The target was an FAD/NAD(P)-binding domain-containing protein from Lactobacillaceae.

Target sequence: MGVDFHLNTGVQEITQVGEQFVLSGDNFKLPTDMVFCTAGRIPNVDTIGIQNVGVKTDQHGVIVDDHLQTSNPKIFAMGDVVSTKRPKLTPVAGFEAGYLAGYFNGSTDPIQFKSIPTIVFGQPSLGQVGLPSNIATDDSRYMLITNDMTKWYSYHRLNEPLAKAKVVINRDTETVVGATVLSNHADYLINILTMMIDQHMKIGDFNREILAYPTLASDVQYLI

Starting nanobody, numbered sequentially along the chain: QVQLQESGGGLVQAGDSLRLSCAASGRIFSNTRMGWFRQAPGKEREFVAASRGDNTIYDSVKGRFTISRNNAKNTVYLQMNSLKPEDTAVYYCVANLLRGGLYISLRDEDNYWGQGTQVTVSS

Structure prediction before any mutation:
């Protein structure tokens, strides 16, 4: 692959010399044309002197534009180091890495994040994606649908002790815009709901899909 | 084929109660989604409430309106309490025979609609 690894090598400073940057520490200097900062928190970036090269930060991390470019046009940031309200998760960092690969292959479109589901594993697990239900009840554009699935056939035959879901509908577009699922299978259900949200699937269109029945997945048609 | 006939609309004062009925005929089952939409003057038709079996769902009118049904008579009811002038609308009964959740999409081509009943709430 042509990638050099410098393990157990702490970067202590970054400086700009002409059109290049020099990464340095106790026992190394590494010149480079471009820096991808993928690690650390605000204190770590301050320690290495990111501000010596004109990179702006705030209390939440490195400030980037919608191309993940910092205030220095030759420096990009992604992952946990980025100042963002988005959850700092491995799939999000992977998405950002894919975006930057496309950017350096000539795509200049701004990054467009998709819905970011979260899961808390437990007995039962809790999944969440999109517009939270408490915000949805404050806005007349949205409607909250609540279901207790505990006695539904699919959940009962698996002996799930508790299964509940909340789905947020945009009534003007007739699409799902948020969901919360409490179930031993919330991981699967929240991913289905995430895809529905990201594809802007109309509820009427989803209800006409032919799904394997009866299954936990086909039961999603009954949540909306 | 399903036919729906609403009744019970009229002119009432703010704070009054009114009960709408929708009698259904044709191929209706206890698990058929049935419900109510309303259309205020100058606005698009909007979802109010729906029922399938024992389950119910309400839009912003929760707590003031109650949907119920009598499966023996194939009739769904909308009990409207504490009426406000903004509840003035034509109320439409709807039925949808497809599998699905309680929300009934306005644009679903498989919807069966009643002719509507006018509810007018004066202040």
């Amino acid at each position: 692959m042509g990638v050099d690894f410098h393990l157990n090598t702490g970067v202590q400073e970054i400086t700009q010399v002409g059109e290049q940057f020099v990464l340095s520490g106790d026992n190394f200097k590494l010149p480079t044309d471009m820096v991808f900062c993928t690690a650390g928190r605000i204190p770590n970036v301050d320690t290495i002197g990111i501000q010596n090269v004109g990179v702006k930060t705030d209390q939440h991390g490195v400030i980037v534009d919608d191309h993940l470019q910092t205030s220095n046009p030759k420096i990009f940031a992604m992952g946990d180091v980025v100042s963002t309200k988005r959850p700092k998760l491995t799939p999000v960092a992977g998405f950002e890495a894919g975006y930057l690969a496309g950017y350096f292959n000539g795509s200049t479109d701004p990054i467009q994040f998709k819905s970011i589901p979260t899961i808390v594993f437990g007995q039962p697990s809790l999944g969440q994606v999109g517009l939270p239900s408490n915000i949805a009840t404050d806005d007349s554009r949205y409607m909250l649908i609540t279901n207790d699935m505990t006695k539904w056939y699919s959940y009962h035959r698996l002996n799930e002790p508790l299964a509940k879901a909340k789905v947020v509908i945009n009534r003007d577009t007739e699409t799902v815009v948020g969901a919360t699922v409490l179930s031993n299978h919330a991981d699967y259900l929240i991913n289905i709901l995430t895809m529905m949200i990201d594809q802007h699937m109309k509820i009427g269109d989803f209800n006409r899909e032919i799904l394997a029945y009866p299954t936990l997945a086909s039961d999603v048609q009954y949540l909306i | 084929q399903v036919q729906l006939q609403e009744s019970g609309g009229g002119l009432v004062q703010a704070g009054d109660s009114l009960r709408l009925s929708c009698a259904a005929s044709g191929r209706i089952f206890s698990n058929t989604r049935m419900g109510w939409f309303r259309q205020a003057p100058g606005k698009e038709r909007e979802f109010v409430a729906a029922s399938r079996g024992d389950n119910t769902i309400y839009d912003s009118v929760k707590g003031r309106f109650t949907i119920s049904r009598n499966n023996a008579k194939n009739t769904v009811y909308l009990q409207m309490n504490s009426l406000k002038p903004e509840d003035t609308a034509v109320y439409y009964c709807v039925a949808n025979l497809l599998r699905g959740g309680l929300y009934i999409s306005l644009r679903d081509e498989d919807n069966y609609w009643g002719q509507g009943t006018q509810v007018t709430v004066s202040s």

All structures and binding outcomes here were predicted by a computer model, and none was measured.

## Variant 1: Asp59Trp/Ser105Gly

In the starting nanobody, the first baseline, CDR2 residue Asp59 lay against target Met143 and formed a salt bridge with target Arg171. Ser105 in CDR3 hydrogen-bonded to target Glu174. Mutating both reduced predicted binding, and the baseline stayed as it was. The variant could not be placed reliably on the target. Losing the polar contacts may have been costly, but the effects of the two mutations could not be separated.

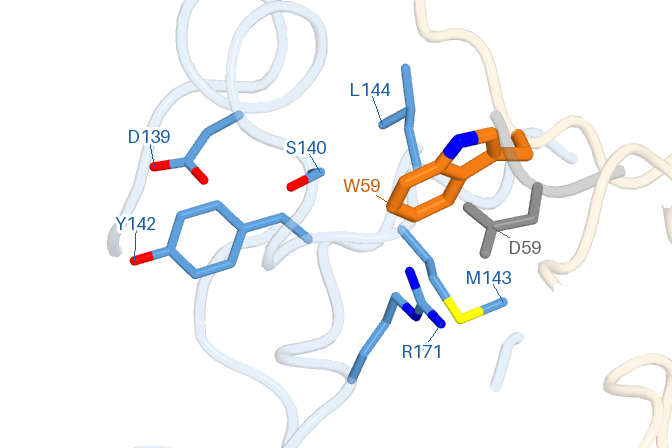
Asp59Trp near target Met143 and Arg171, with the old side chain in gray, the new one in orange and target residues in blue. These views use one predicted model apiece and draw its polar contacts as dashes; the discussion ignores those that don't recur across predictions.

## Variant 2: Asp59Phe/Glu109Pro

Asp59, the partner of target Met143 and Arg171, was mutated together with CDR3 residue Glu109, which only grazed target Arg208. Predicted binding improved, and this variant became the baseline. Phe59 rested against both Met143 and Arg171, while Pro109 settled against Arg208. The added packing may have outweighed the lost salt bridge, although either mutation could have been responsible.

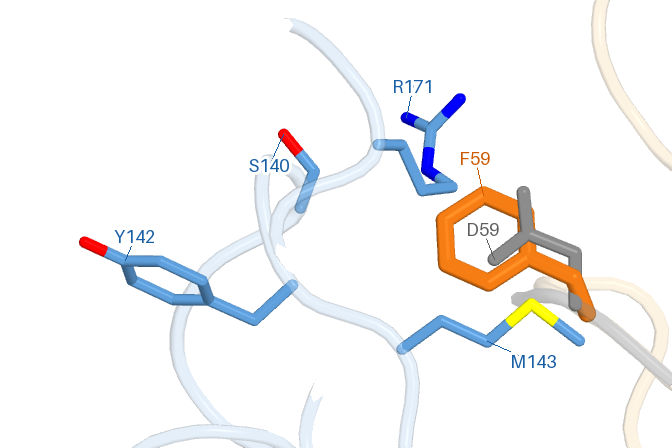
Asp59Phe beside target Tyr142, Met143 and Arg171.

## Variant 3: Tyr103Arg/Asp110Trp

In CDR3, Tyr103 touched target Met143, Glu174 and Ile203 and hydrogen-bonded to Glu174, while Asp110 formed a salt bridge with target Arg208. The two mutations greatly reduced predicted binding and were discarded. No dependable binding mode emerged. A charge had been introduced at a largely hydrophobic patch and an ion pair removed, and both changes plausibly hurt.

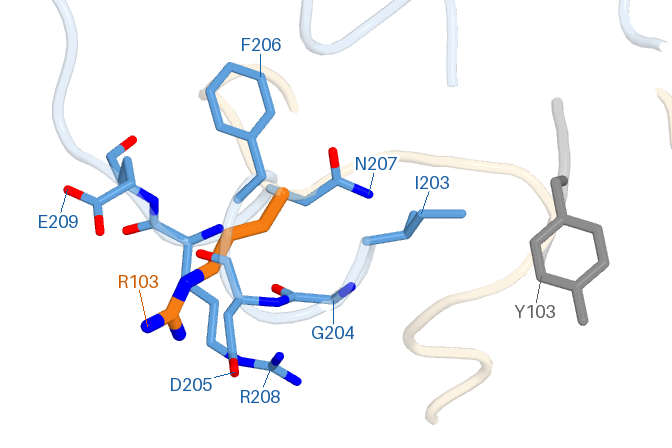
Tyr103Arg, laid onto the baseline's pose, near target Ile203, Asn207 and Arg208.

## Variant 4: Ile57Arg/Pro109Thr

Ile57 in CDR2 sat against target Met143 and Ile145, and Pro109 against target Arg208. With both replaced, predicted binding was sharply reduced, so the baseline was kept. The variant's position on the target was uncertain. Arginine probably suited the two nonpolar target side chains poorly, but losing the rigid proline could also have contributed.

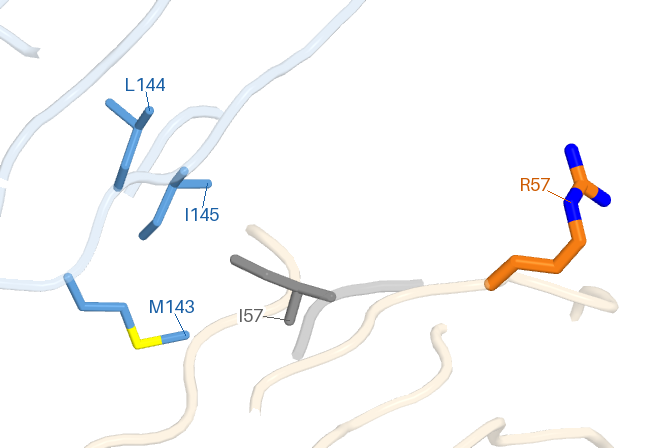
Ile57Arg, superimposed on the baseline's pose, with target Met143, Leu144 and Ile145.

## Variant 5: Arg99Lys

Arg99 in CDR3 leaned on target Tyr213 and Tyr222. Exchanging it for lysine greatly improved predicted binding, and the mutation joined Phe59 and Pro109 in the baseline. Lys99 gave up the tyrosine contacts and hydrogen-bonded to the backbone of target Glu209. Nanobody Arg52 also lost contact with Tyr222. Since the positive charge was conserved, the gain probably came from shape: lysine's compact amino group may have fitted beside the target backbone better than arginine's broad guanidinium.

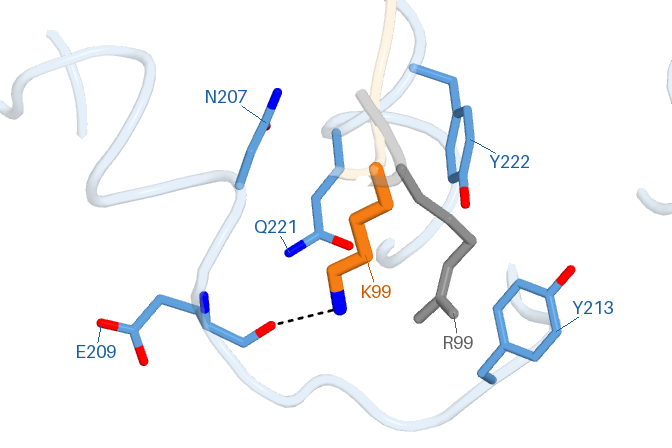
Arg99Lys among target Glu209, Tyr213 and Tyr222.

## Variant 6: Gly101Ser

Gly101 in CDR3 shared a backbone-to-backbone hydrogen bond with target Gln221. Serine here reduced predicted binding and was not retained. Ser101 instead touched target Ile145 and Ile224 and hydrogen-bonded to the Ile224 backbone. Elsewhere, nanobody Lys99 lost its bond to target Glu209, and nanobody Tyr103 traded contact with target Ile169 for Arg171. Even a small side chain seemed to rearrange the loop at a cost that its new contacts did not repay.

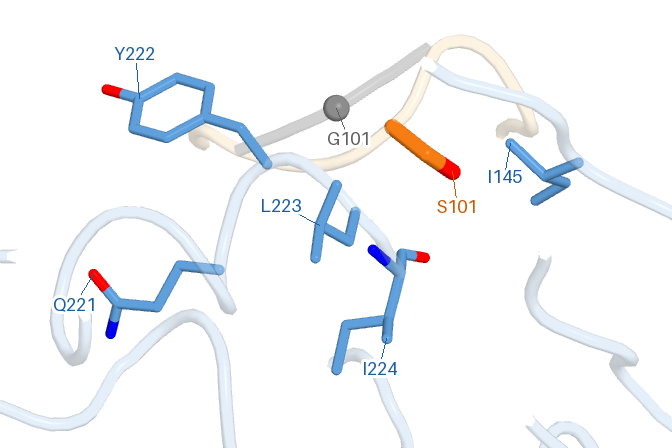
Gly101Ser with target Ile145, Gln221 and Ile224.

## Variant 7: Phe59Asp/Gly101Ser

Phe59, which rested on target Met143 and Arg171, was returned to aspartate, and serine again replaced the glycine bonded to target Gln221. Predicted binding was reduced, and neither mutation was kept. Asp59 regained its salt bridge, and Ser101 contacted target Ile145, Leu223 and Ile224. Nanobody Lys99 switched its hydrogen bond from target Glu209 to Gln221, while nanobody Tyr103 and Leu106 lost contacts with target Ile169 and Glu174, respectively. Given its effect alone, the serine was the likelier cause.

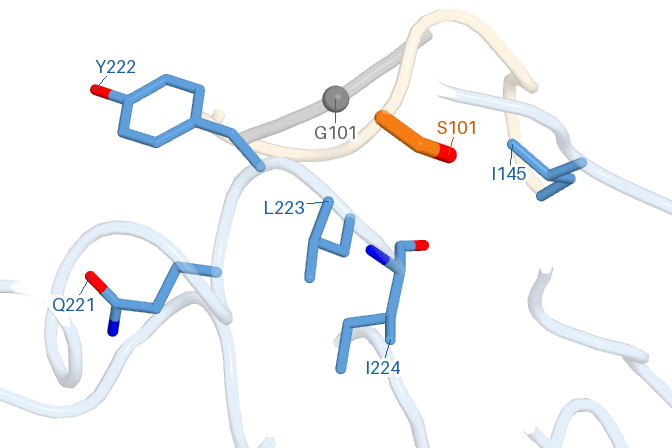
Gly101Ser in the double mutant, near target Ile145, Gln221, Leu223 and Ile224.

## Variant 8: Phe59Glu

Glutamate replaced the Phe59 ring that lay against target Met143 and Arg171. The result was reduced predicted binding, leaving the baseline in place. Glu59 found no stable partner on the target, and nanobody Lys99 lost its bond to target Glu209. Negative charge alone was apparently not enough to engage Arg171, perhaps because glutamate is longer and more flexible than aspartate.

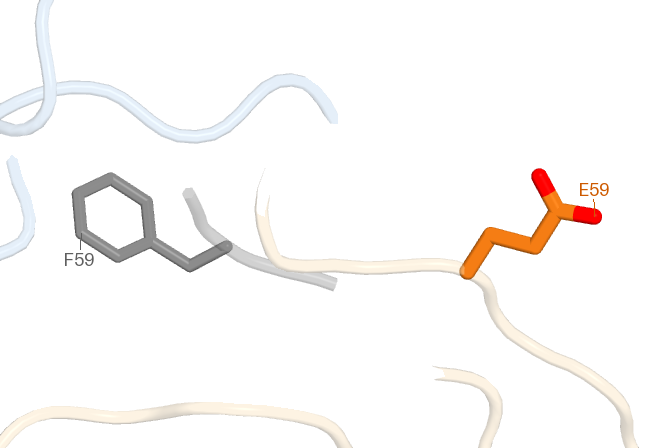
Phe59Glu, with the baseline nanobody laid onto the variant's pose and no target residue close enough to draw.

## Variant 9: Asp110Ala

This mutation removed the carboxylate that paired nanobody Asp110 with target Arg208. Predicted binding was reduced, so aspartate stayed. Ala110 made only marginal contact with Arg208, and no other contacts changed, which suggested that the salt bridge itself was useful.

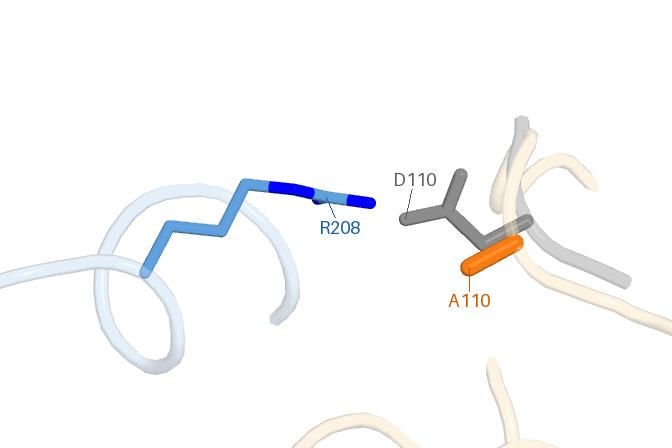
Asp110Ala next to target Arg208.

## Variant 10: Gly101Lys

Gly101, bonded through its backbone to target Gln221, received a long, positively charged side chain. A large reduction in predicted binding followed, and the mutation was dropped. The modelled complex was too uncertain to show new contacts. In keeping with the serine result, the loop probably could not accommodate a side chain here without rearranging.

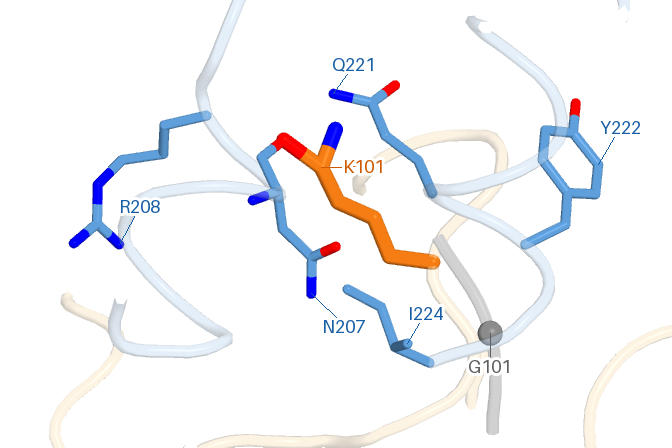
Gly101Lys near target Asn207, Arg208, Gln221 and Ile224.

## Variant 11: Gly101Thr

The same glycine, the backbone partner of target Gln221, was changed to short, branched threonine. Predicted binding was greatly reduced, and the baseline kept glycine. Thr101 touched target Ile224, but the Gln221 bond disappeared, as did the bond from nanobody Lys99 to target Glu209. Because threonine is uncharged, bulk or restricted backbone geometry seemed the best shared explanation at this position.

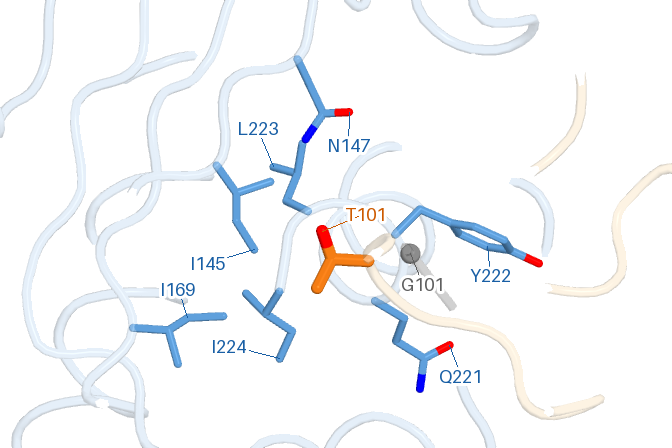
Gly101Thr among target Ile145, Ile169, Gln221 and Ile224.

## Variant 12: Tyr103Ile

In the baseline, Tyr103 covered a hydrophobic patch of target Met143, Ile145, Ile169 and Ile203. Isoleucine strongly reduced predicted binding and was not adopted. The variant had no reliable placement on the target. Hydrophobicity alone appeared insufficient, and the patch probably needed the reach and flat surface of the aromatic ring.

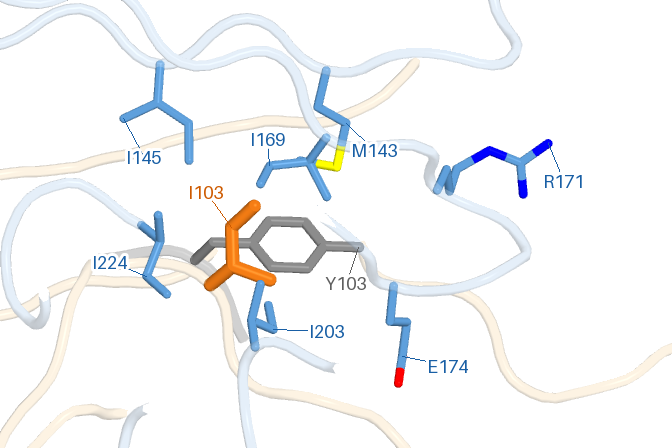
Tyr103Ile with target Met143, Ile145, Ile169 and Ile203.

## Variant 13: Phe59Asp/Ser105Ala

Phe59, in contact with target Met143 and Arg171, reverted to aspartate. Alanine replaced Ser105, which by now only brushed target Glu174 and Ile203. Together the mutations improved predicted binding and were carried into the baseline. Asp59 kept the Met143 contact and restored the Arg171 salt bridge, while Ala105 nestled against Glu174. Ion pairing, a snugger fit for the methyl group, or both may have helped, but neither mutation was tested alone.

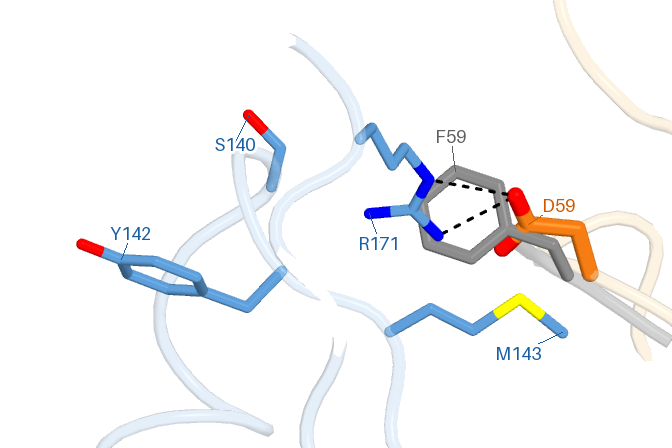
Phe59Asp beside target Met143 and Arg171.

## Variant 14: Asp108Glu

Asp108 in CDR3, which formed a salt bridge with target Arg208, was lengthened by one methylene group. This greatly reduced predicted binding, and the baseline was retained. Glu108 held no lasting target contact, and the nanobody shifted. Its Leu98 left target Gly204 and Asn207, its Lys99 lost a backbone hydrogen bond to Asn207, and its Arg52 returned to target Tyr222. The salt bridge seemed to depend on side-chain length and may have helped position the loop.

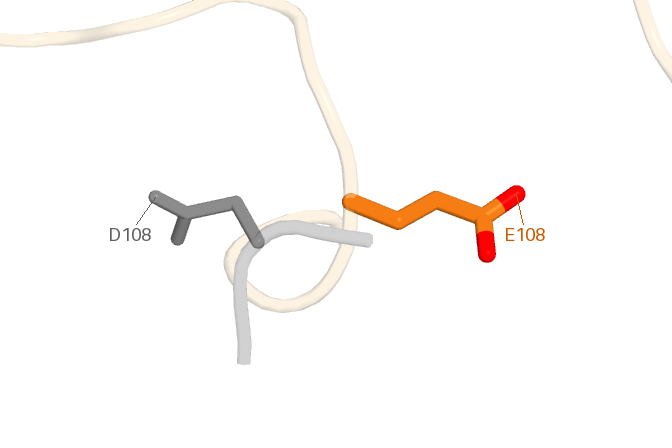
Asp108Glu, with the baseline nanobody superimposed on the variant's pose and no target residue near enough to show.

## The resulting design

Variant 13 was the best design overall, differing from the start by Arg99Lys/Ser105Ala/Glu109Pro. Its predicted binding was greatly improved over the starting nanobody, although confidence in the modelled interface was moderate.

Final sequence: QVQLQESGGGLVQAGDSLRLSCAASGRIFSNTRMGWFRQAPGKEREFVAASRGDNTIYDSVKGRFTISRNNAKNTVYLQMNSLKPEDTAVYYCVANLLKGGLYIALRDPDNYWGQGTQVTVSS

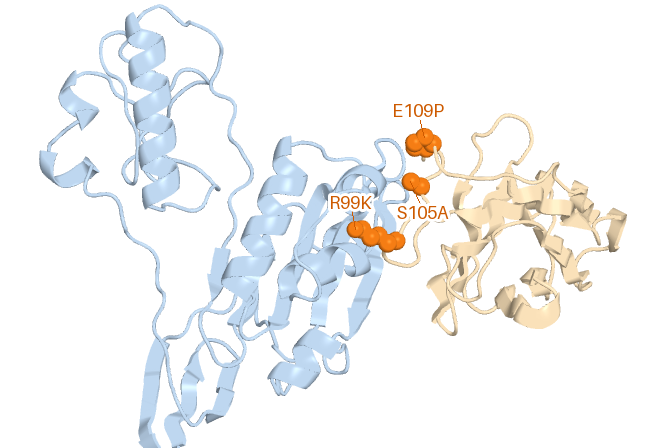
The final complex, with the target in pale blue, the nanobody in pale orange and the side chains that differ from the start as orange spheres.

## What the predictions favored

CDR3 carried most of the modelled interface. Single mutations gave the clearest preferences: lysine over arginine at nanobody position 99, reaching the backbone of target Glu209; glycine at 101, against target Gln221; tyrosine at 103, over the target's hydrophobic patch; and aspartates at 108 and 110, paired with target Arg208.

Support for nanobody Ile57, Ala105 and Pro109, which supplied packing contacts, was less direct because those positions changed only in double mutants. At position 59, aspartate and phenylalanine each engaged target Met143 and Arg171, and each appeared in a variant with improved predicted binding.

The predictions argued against adding a side chain at 101, replacing the ring at 103, removing the charge at 110, or using glutamate at 59 or 108. They favored a close match in side-chain length and shape as well as in charge or hydrophobicity.